The target is cell division protein ZapA from Nitrososphaerota, possibly a single domain of it.

Target sequence: MITKQITVNGNTYKVILTDQVISYVNSLKRLYENTSYEDPETFEQVSSEIAATVGEIATAIDPPADEGDLDGIIQEIIRSVDSRAAEMEQQLSKSRSSR

Starting minibinder sequence: SRPPPETLLEAVAEFHRQFHGIIEDIPVSPEDARSIWYVLLVITARAVWLFQDMDAAGEPVTLEVIDEAVAYIRRGKAELVRQAQEAAEEARRQ

The predicted pose of the binder on its target:
Amino acid sequence: MITKQITVNGNTYKVILTDQVISYVNSLKRLYENTSYEDPETFEQVSSEIAATVGEIATAIDPPADEGDLDGIIQEIIRSVDSRAAEMEQQLSKSRSSR
Amino acid sequence: SRPPPETLLEAVAEFHRQFHGIIEDIPVSPEDARSIWYVLLVITARAVWLFQDMDAAGEPVTLEVIDEAVAYIRRGKAELVRQAQEAAEEARRQ
Repeated sequence: MITKQITVNGNTYKVILTDQVISYVNSLKRLYENTSYEDPETFEQVSSEIAATVGEIATAIDPPADEGDLDGIIQEIIRSVDSRAAEMEQQLSKSRSSR
Repeated sequence: SRPPPETLLEAVAEFHRQFHGIIEDIPVSPEDARSIWYVLLVITARAVWLFQDMDAAGEPVTLEVIDEAVAYIRRGKAELVRQAQEAAEEARRQ
């Protein structure tokens, strides 16, 4: 269990990066990869799924995010998950090379 | 001139059309561009959710509302690009 402390606009938040939160962030990445945004119906559907996923992530923010802070908190969460994924991929690469 | 949208889907279609222009050409490294792209998708999705909430409340999603959302996303993109370029320059000085 990893806890992140995030400060946005002078407000301090704690976010617990549970497997569930990480899974929601990975769902955002899959939605990005699967959307060409070729037509407005697909764009709306994918956008709705992204917004709902962000809403789930927001439930892990303590205290609940102030109205103007949410985007900044989400940015830091995404950066944290991206950093962990890059670290893990690099470690797996090194393990294969060791063999 | 652009016709005012009469339905939520028409409003989303107009927003979608302008969205394509925003997401092209992010002038940073590919890794930074991906990170910025993820954040812009979140901001864009929240704008669509706002349009859906307005529609459910019986409030029209006008061209003015759409243009303000696009302007907000453009400003967010510019700030994220600036931050990434500054971070890249700081890293080179070390």

All structures and binding outcomes here are computed predictions, untested by experiment.

## Design 1: F19L

F19L in the starting binder: a probable wash for predicted binding. On helix 1, the binder's F19 rests against target Y37 and F43. Leucine reaches only F43, and the binder's neighboring H20 loses its packing and backbone hydrogen bond with target Y37. These contacts seem dispensable here. The starting binder remains the current lead.

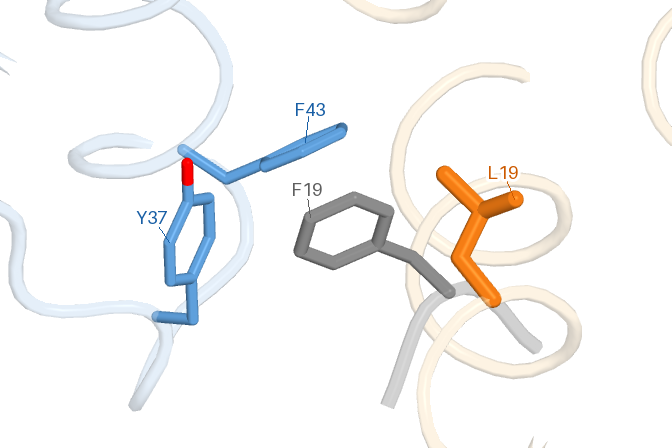
F19L beside target Y37 and F43, with the old side chain gray, the new one orange and target residues blue. Each close-up shows one of several predicted models, with close polar atoms joined by dashes; the text counts only contacts that most of the models share.

## Design 2: Y38L

Y38L, when placed in the current lead, favorably shifts predicted binding. The helix 2 tyrosine lies against target K29, Y32 and I78, while leucine keeps K29 and I78 and trades Y32 for L28. A compact aliphatic side chain may fit better between the target's nonpolar L28 and I78. The swap carries forward.

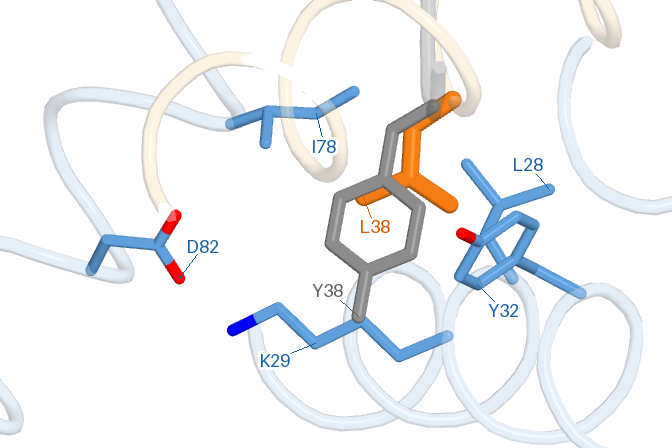
Y38L among target L28, K29, Y32 and I78.

## Design 3: L8K, V12S, V39A

For L8K, V12S and V39A, the model expects binding to fall sharply. In the current lead, binder L8 grazes target E44, V12 sits against target F43 and E44, and V39 meets target Q75. The variant cannot be placed reliably, so its contacts are unknown. Lost nonpolar surface is a plausible cause, though no swap can be singled out. None is kept.

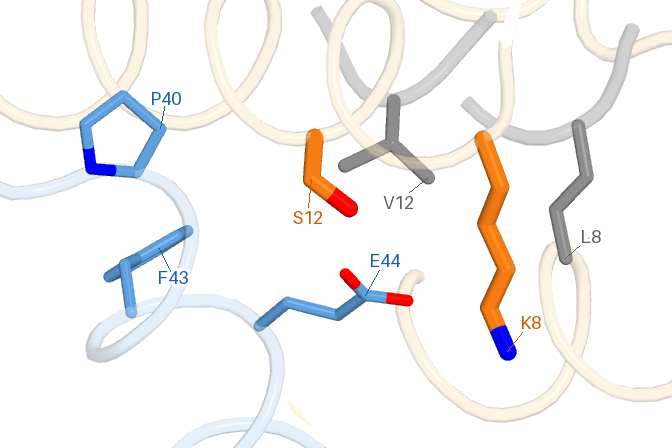
V12S and L8K near target P40, F43 and E44.

## Design 4: L50R

In the presence of L50R, modeled binding appears enhanced. Neither leucine nor arginine at this helix 2 position touches the target consistently, so contacts do not explain the gain. Added positive charge might complement the target's acidic surface from a distance. This design becomes the current lead.

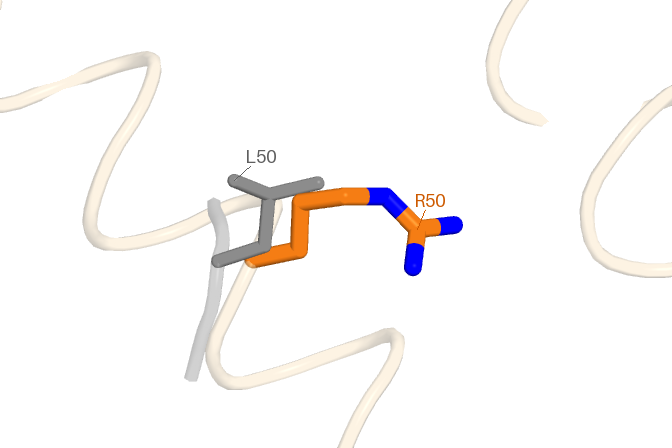
L50R, with no target residue near enough to draw.

## Design 5: H20F, I43H, Q52H

With H20F, I43H and Q52H in place, the binder is predicted to underperform the current lead by a wide margin. Beforehand, binder H20 hydrogen-bonds to the backbone of target Y37, I43 leans on target D71, and Q52 hydrogen-bonds to target E44 and S48. Afterward, no dependable binding arrangement emerges. Phenylalanine lacks histidine's polar atoms, and histidine may not reproduce glutamine's geometry, but these effects are not separated. The swaps are dropped.

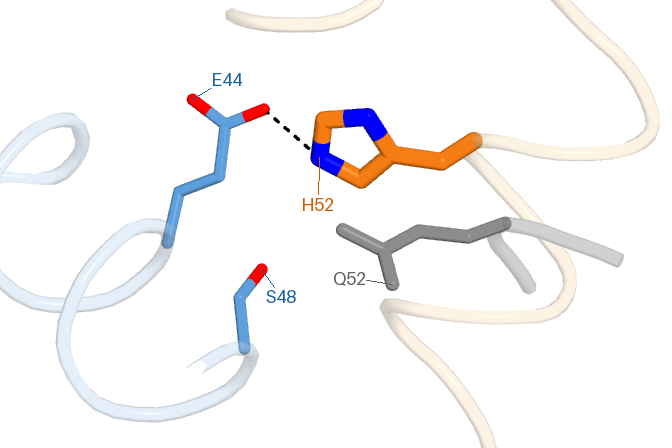
Q52H with target E44 and S48.

## Design 6: L41V, R46I, Q52T

L41V, R46I and Q52T together: a probable large impairment of predicted binding. Along binder helix 2, L41 nestles against target Y32 and Y37, R46 touches target L70 and forms a salt bridge with D71, and Q52 bonds to target E44 and S48. The model cannot settle on a complex for the variant. All the replacements are shorter and beta-branched, which could cost both reach and helix stability. The current lead stands.

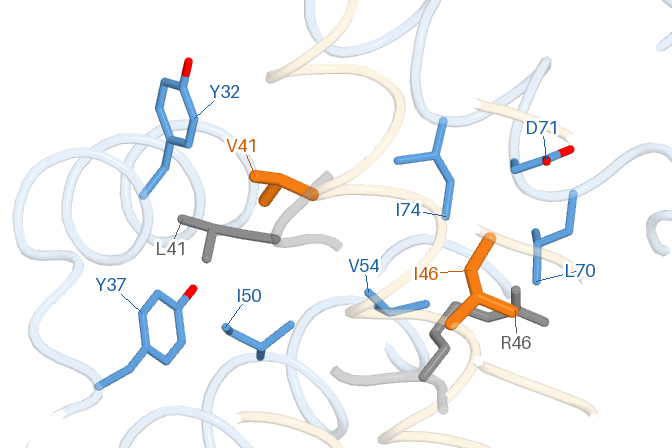
R46I and L41V with target Y32, Y37, L70 and D71.

## Design 7: A13L, V39N, I43A

A13L, V39N and I43A, when placed in the current lead, shift predicted binding very unfavorably. The original side chains contact target P40, Q75 and D71, respectively, and the variant's position on the target is uncertain. Leucine might crowd the proline, or asparagine might weaken helix 2, but the cause is unresolved. The set is discarded.

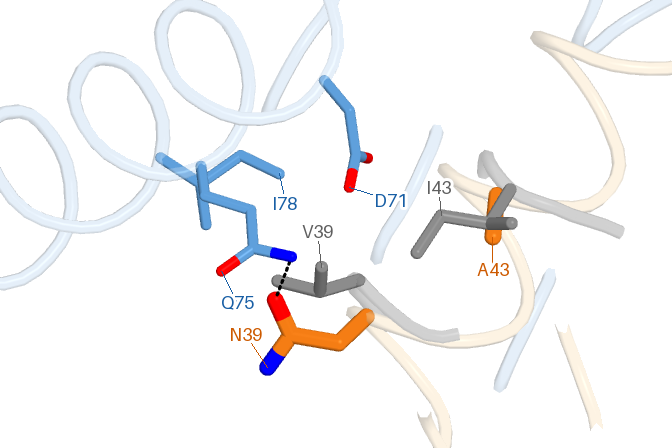
V39N and I43A near target D71, Q75 and I78.

## Design 8: H16I

For H16I, the model expects binding to fall. From helix 1, binder H16 hydrogen-bonds to the backbone of target Y37 and fits against Y37, D39, P40 and F43. Isoleucine loses the bond and the D39 contact. Nearby packing shifts too: binder V12 and F19 leave target F43, V12 moves from target E44 to P40, and binder I23 and Q52 pick up packing on target Y37 and E44, respectively. The target loop probably prefers a partner that can bond to its exposed backbone. H16 stays.

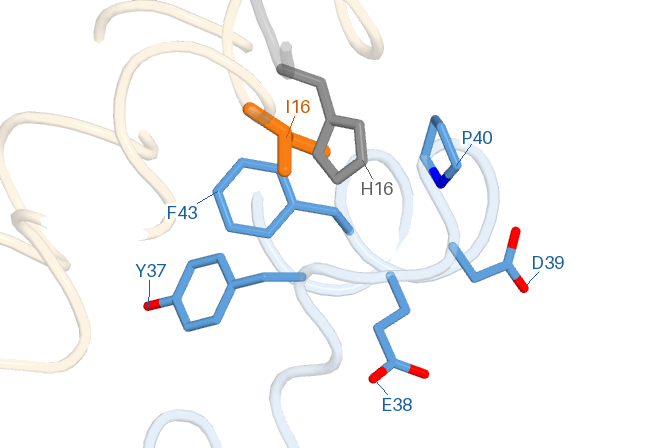
H16I against target Y37, E38, D39, P40 and F43.

## Design 9: R46W

In the presence of R46W, modeled binding appears greatly diminished. Tryptophan keeps the contact with target L70 and adds V54, but gives up the salt bridge to target D71. Binder L80 also comes away from target Q75. Extra nonpolar contact seems a poor substitute for the charge pair, and the current lead retains R46.

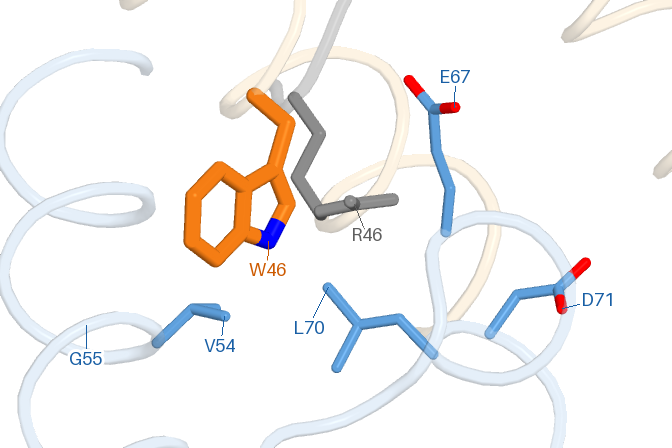
R46W among target V54, E67, L70 and D71.

## Design 10: R34E

With R34E in place, the binder is predicted to roughly match the current lead. The helix 2 arginine lies against target Y32, whereas glutamate sits near the like charge of target E33. Binder Q83 also loses its hydrogen bond to target R79. These changes look unfavorable, so the contacts do not account for the even result. The swap is not kept.

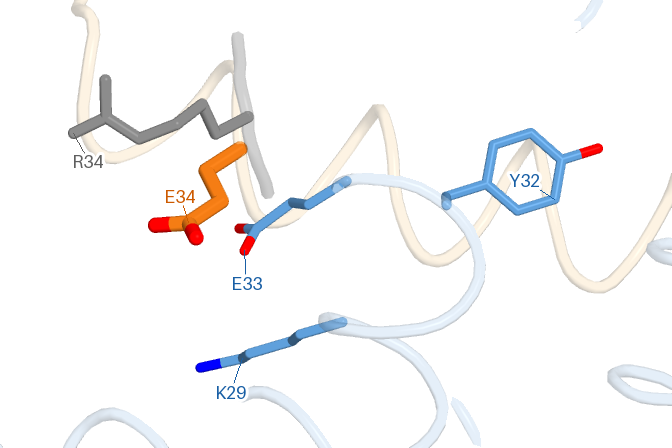
R34E near target K29, Y32 and E33.

## Design 11: G76W

G76W against ZapA: a probable improvement in predicted binding. Glycine on binder helix 3 makes no lasting target contact, while tryptophan spreads over target D71, G72 and Q75. Because target G72 has no side chain, it likely leaves a shallow surface that a broad, flat ring can cover. W76 joins the current lead.

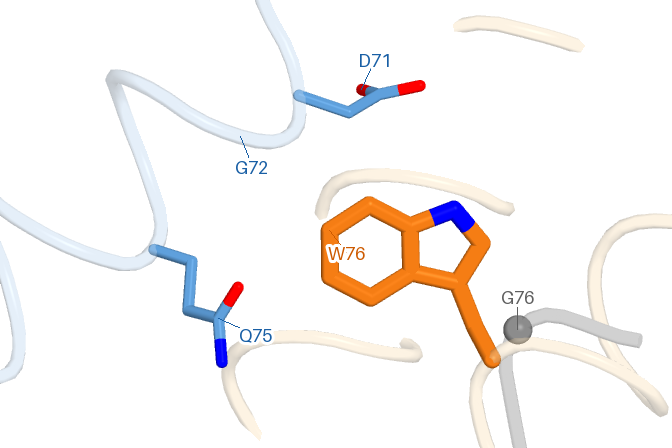
G76W facing target D71, G72 and Q75.

## Design 12: L9R

L9R, when placed in the current lead, leaves predicted binding about where it was. The helix 1 leucine touches target E41, but arginine finds no stable partner despite the nearby acid. Binder V48 also loses contact with target E44. Position 9 may be exposed enough for a flexible arginine to stay in solvent. L9 is retained.

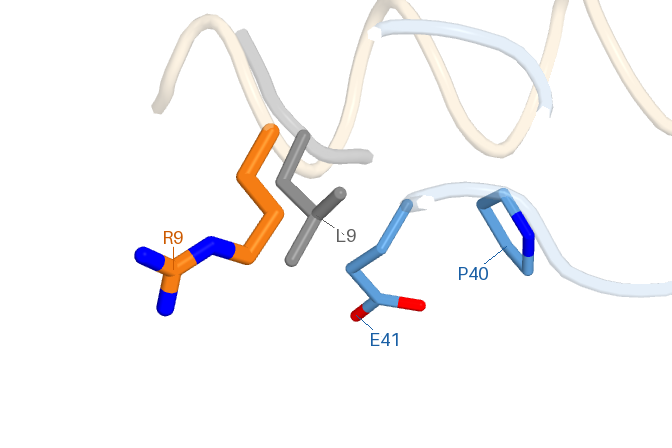
L9R beside target P40 and E41.

## Design 13: V39L, T44V, W76N

For V39L, T44V and W76N, the model expects binding to fall steeply. Binder L39 keeps target Q75 and adds I78, V44 meets target F43 as threonine does, and R46 gains packing on target D71. Binder N76, however, only brushes target Q75 and uncovers D71 and G72. Given design 11, losing tryptophan is the likeliest cause, although this combination does not isolate it. The current lead is unchanged.

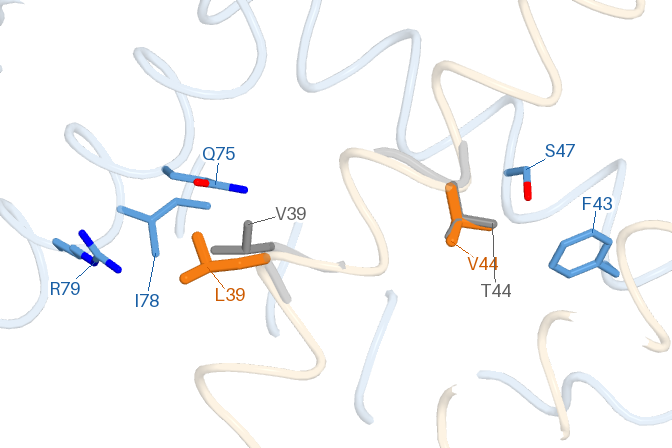
V39L and T44V with target F43, S47, Q75 and I78.

## Design 14: W37D, I43A

In the presence of W37D and I43A, modeled binding appears enhanced. On helix 2, aspartate preserves tryptophan's contact with target Y32 and adds a hydrogen bond, a natural pairing for a carboxylate and a tyrosine hydroxyl. Alanine largely gives up isoleucine's contact with target D71, perhaps leaving that charged group more room. Binder L38 also gains contact with target Y32. Either swap or both could be responsible, and both carry forward.

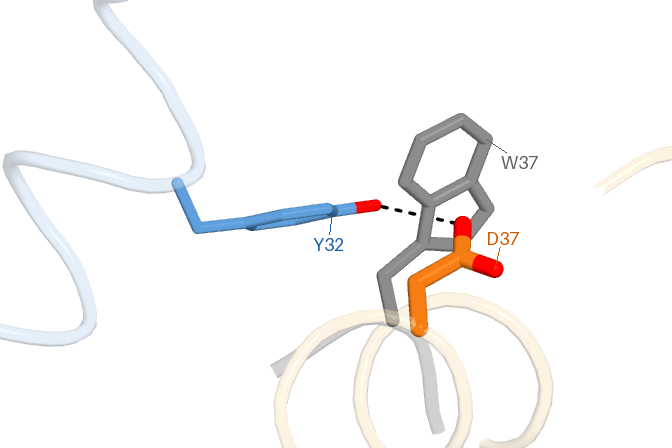
W37D next to target Y32.

## Design 15: L9H, L38Q

With L9H and L38Q in place, the binder is expected to underperform the current lead. Histidine exchanges packing on target P40 and E41 for a hydrogen bond to target E44, which loses its bond to binder Q52 and its contact with binder V48. Glutamine keeps target Y32 but releases L28 and I78. Competition for the glutamate and lost hydrophobic packing are both plausible costs. Neither swap is kept.

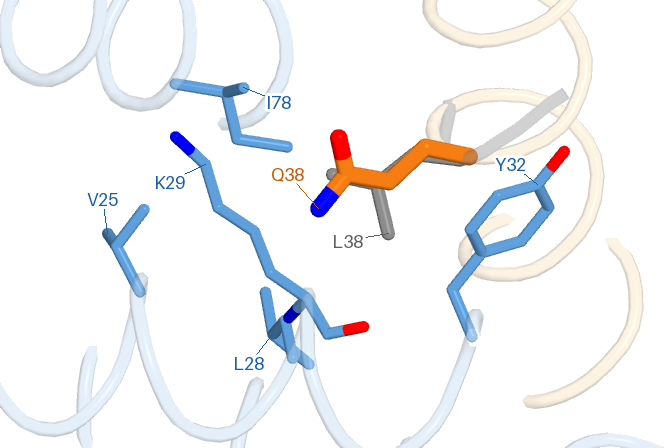
L38Q among target L28, K29, Y32 and I78.

## Design 16: L41Y, A45S, L80D

L41Y, A45S and L80D together: a probable impairment of predicted binding. Tyrosine still meets target Y32 and Y37 but trades I50 for T35. Serine keeps alanine's contacts with target S47 and I50, bringing a hydroxyl near nonpolar surface. On binder helix 3, D80 loses leucine's contact with target Q75, and Q83 loses its hydrogen bond to the same residue. Added polarity at any of these sites might be the cost. The current lead holds.

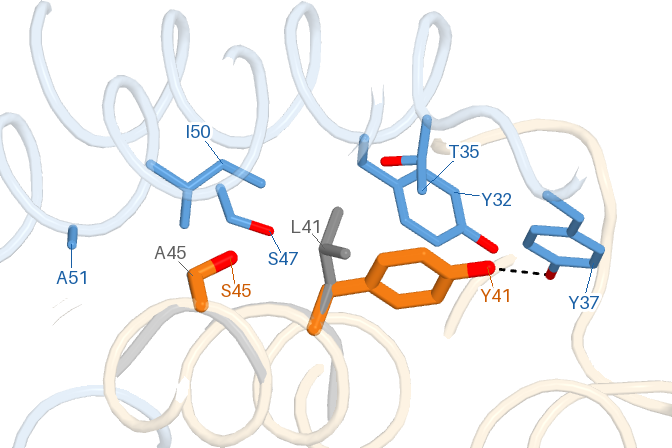
L41Y and A45S with target Y32, T35, Y37, S47 and I50.

## Design 17: L9R, R34D

L9R and R34D, when placed in the current lead, leave predicted binding essentially unchanged. Binder L9 rests on target P40 and E41, while R9 only skims E41. Binder R34 hardly reaches target Y32 in this background, while D34 lies against it and forms a hydrogen bond. A gain may offset a loss, or both positions may simply be tolerant, as designs 10 and 12 suggest. The pair is set aside.

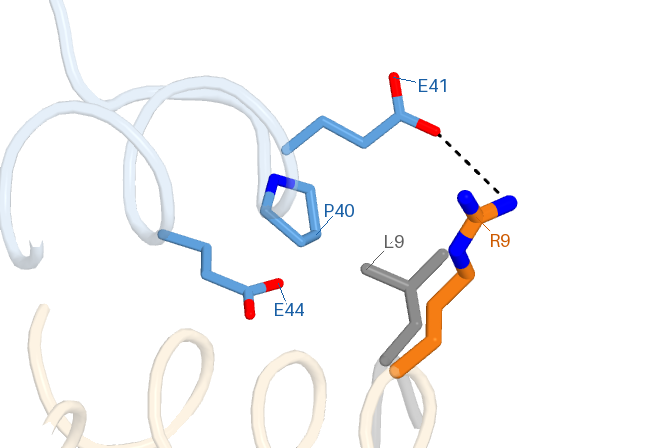
L9R near target P40, E41 and E44.

## Design 18: V39L, T44A, W49K

For V39L, T44A and W49K, the model expects binding to rise. On binder helix 2, L39 keeps target Q75, K49 keeps target A51, and A44 retains little of threonine's contact with target F43. Binder L38 loses target I78, and binder V42 loses target V54 and I74, so the contacts do not explain the gain. Leucine and alanine favor helices more than the residues they replace, and lysine may suit the acidic target. All three swaps enter the current lead.

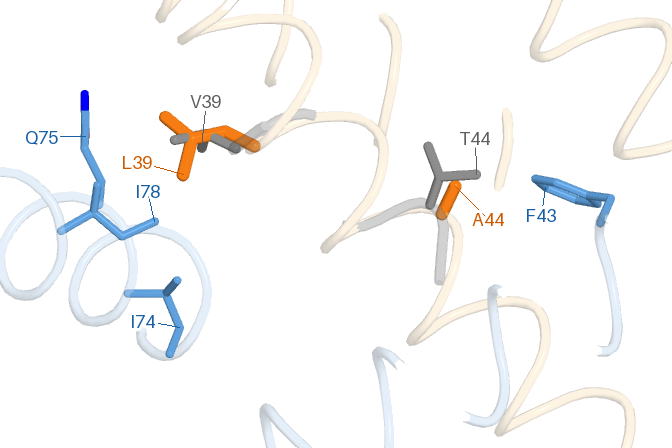
V39L and T44A with target F43, I74, Q75 and I78.

## Design 19: H16Y

In the presence of H16Y, modeled binding appears largely unaffected. Binder H16 now bonds to the backbone of target Y37 and E38 and contacts E38, D39, P40 and F43. Tyrosine keeps the Y37 bond and lies against target Y37 and F43, while binder V12 loses its contact with F43. Alongside H16I, this suggests that a ring able to bond to the loop backbone is what matters. H16 stays.

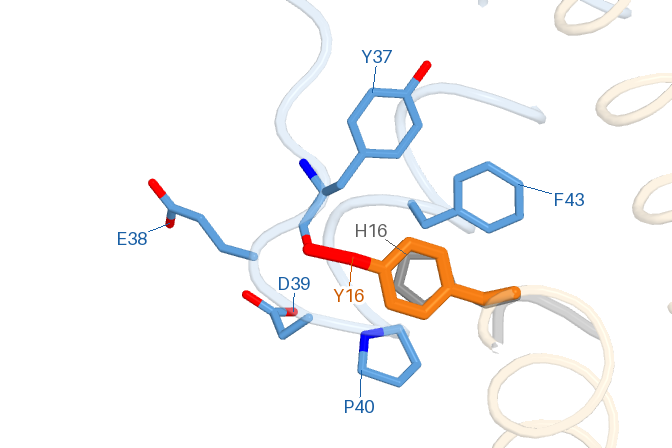
H16Y against target Y37, E38, D39, P40 and F43.

## The best design and what the target wants

Design 18 ranks best overall, with predicted binding far better than the start and a confidently modeled interface. It carries W37D, Y38L, V39L, I43A, T44A, W49K, L50R and G76W.

Final sequence: SRPPPETLLEAVAEFHRQFHGIIEDIPVSPEDARSIDLLLLVAAARAVKRFQDMDAAGEPVTLEVIDEAVAYIRRWKAELVRQAQEAAEEARRQ

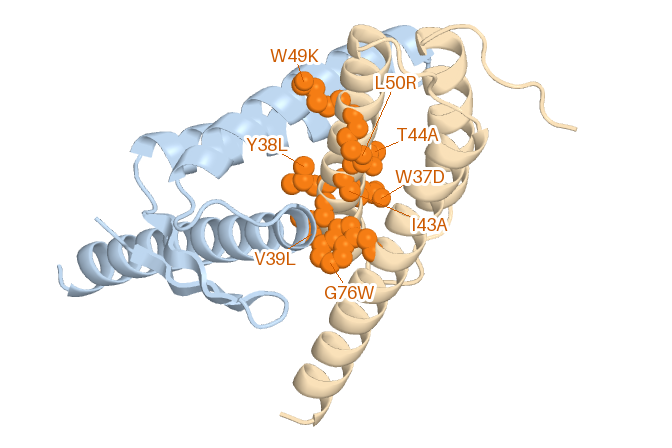
The final complex, with the target pale blue, the binder pale orange and side chains that differ from the start as orange spheres.

Single swaps give the clearest guidance. The predictions favor arginine at binder position 46 to pair with target D71, and a broad aromatic at 76 to cover target D71 and G72. They also favor a hydrogen-bonding ring, histidine or tyrosine, at 16 for the backbone of target Y37, and leucine at 38 near target L28. Arginine at 50 helps without steady contact.

Support for the rest comes from grouped swaps and modeled contacts, so it is less certain. Binder V12, F15, F19 and V48 give target F43 a nonpolar surround, and binder L41 and A45 cover target I50. Polar binder residues supply hydrogen bonds: D37 to target Y32, Q52 to target E44 and S48, Y72 to target D71, and Q83 to target Q75 and R79. Binder positions 9, 19 and 34 tolerate the single swaps tried.

The predictions disfavor replacing the binder's H16 or R46 with hydrophobic residues that lose the backbone bond or salt bridge. They also disfavor combinations that remove its Q52 or W76, or that put more polar side chains in place of its V12, L38, L41, A45 or L80.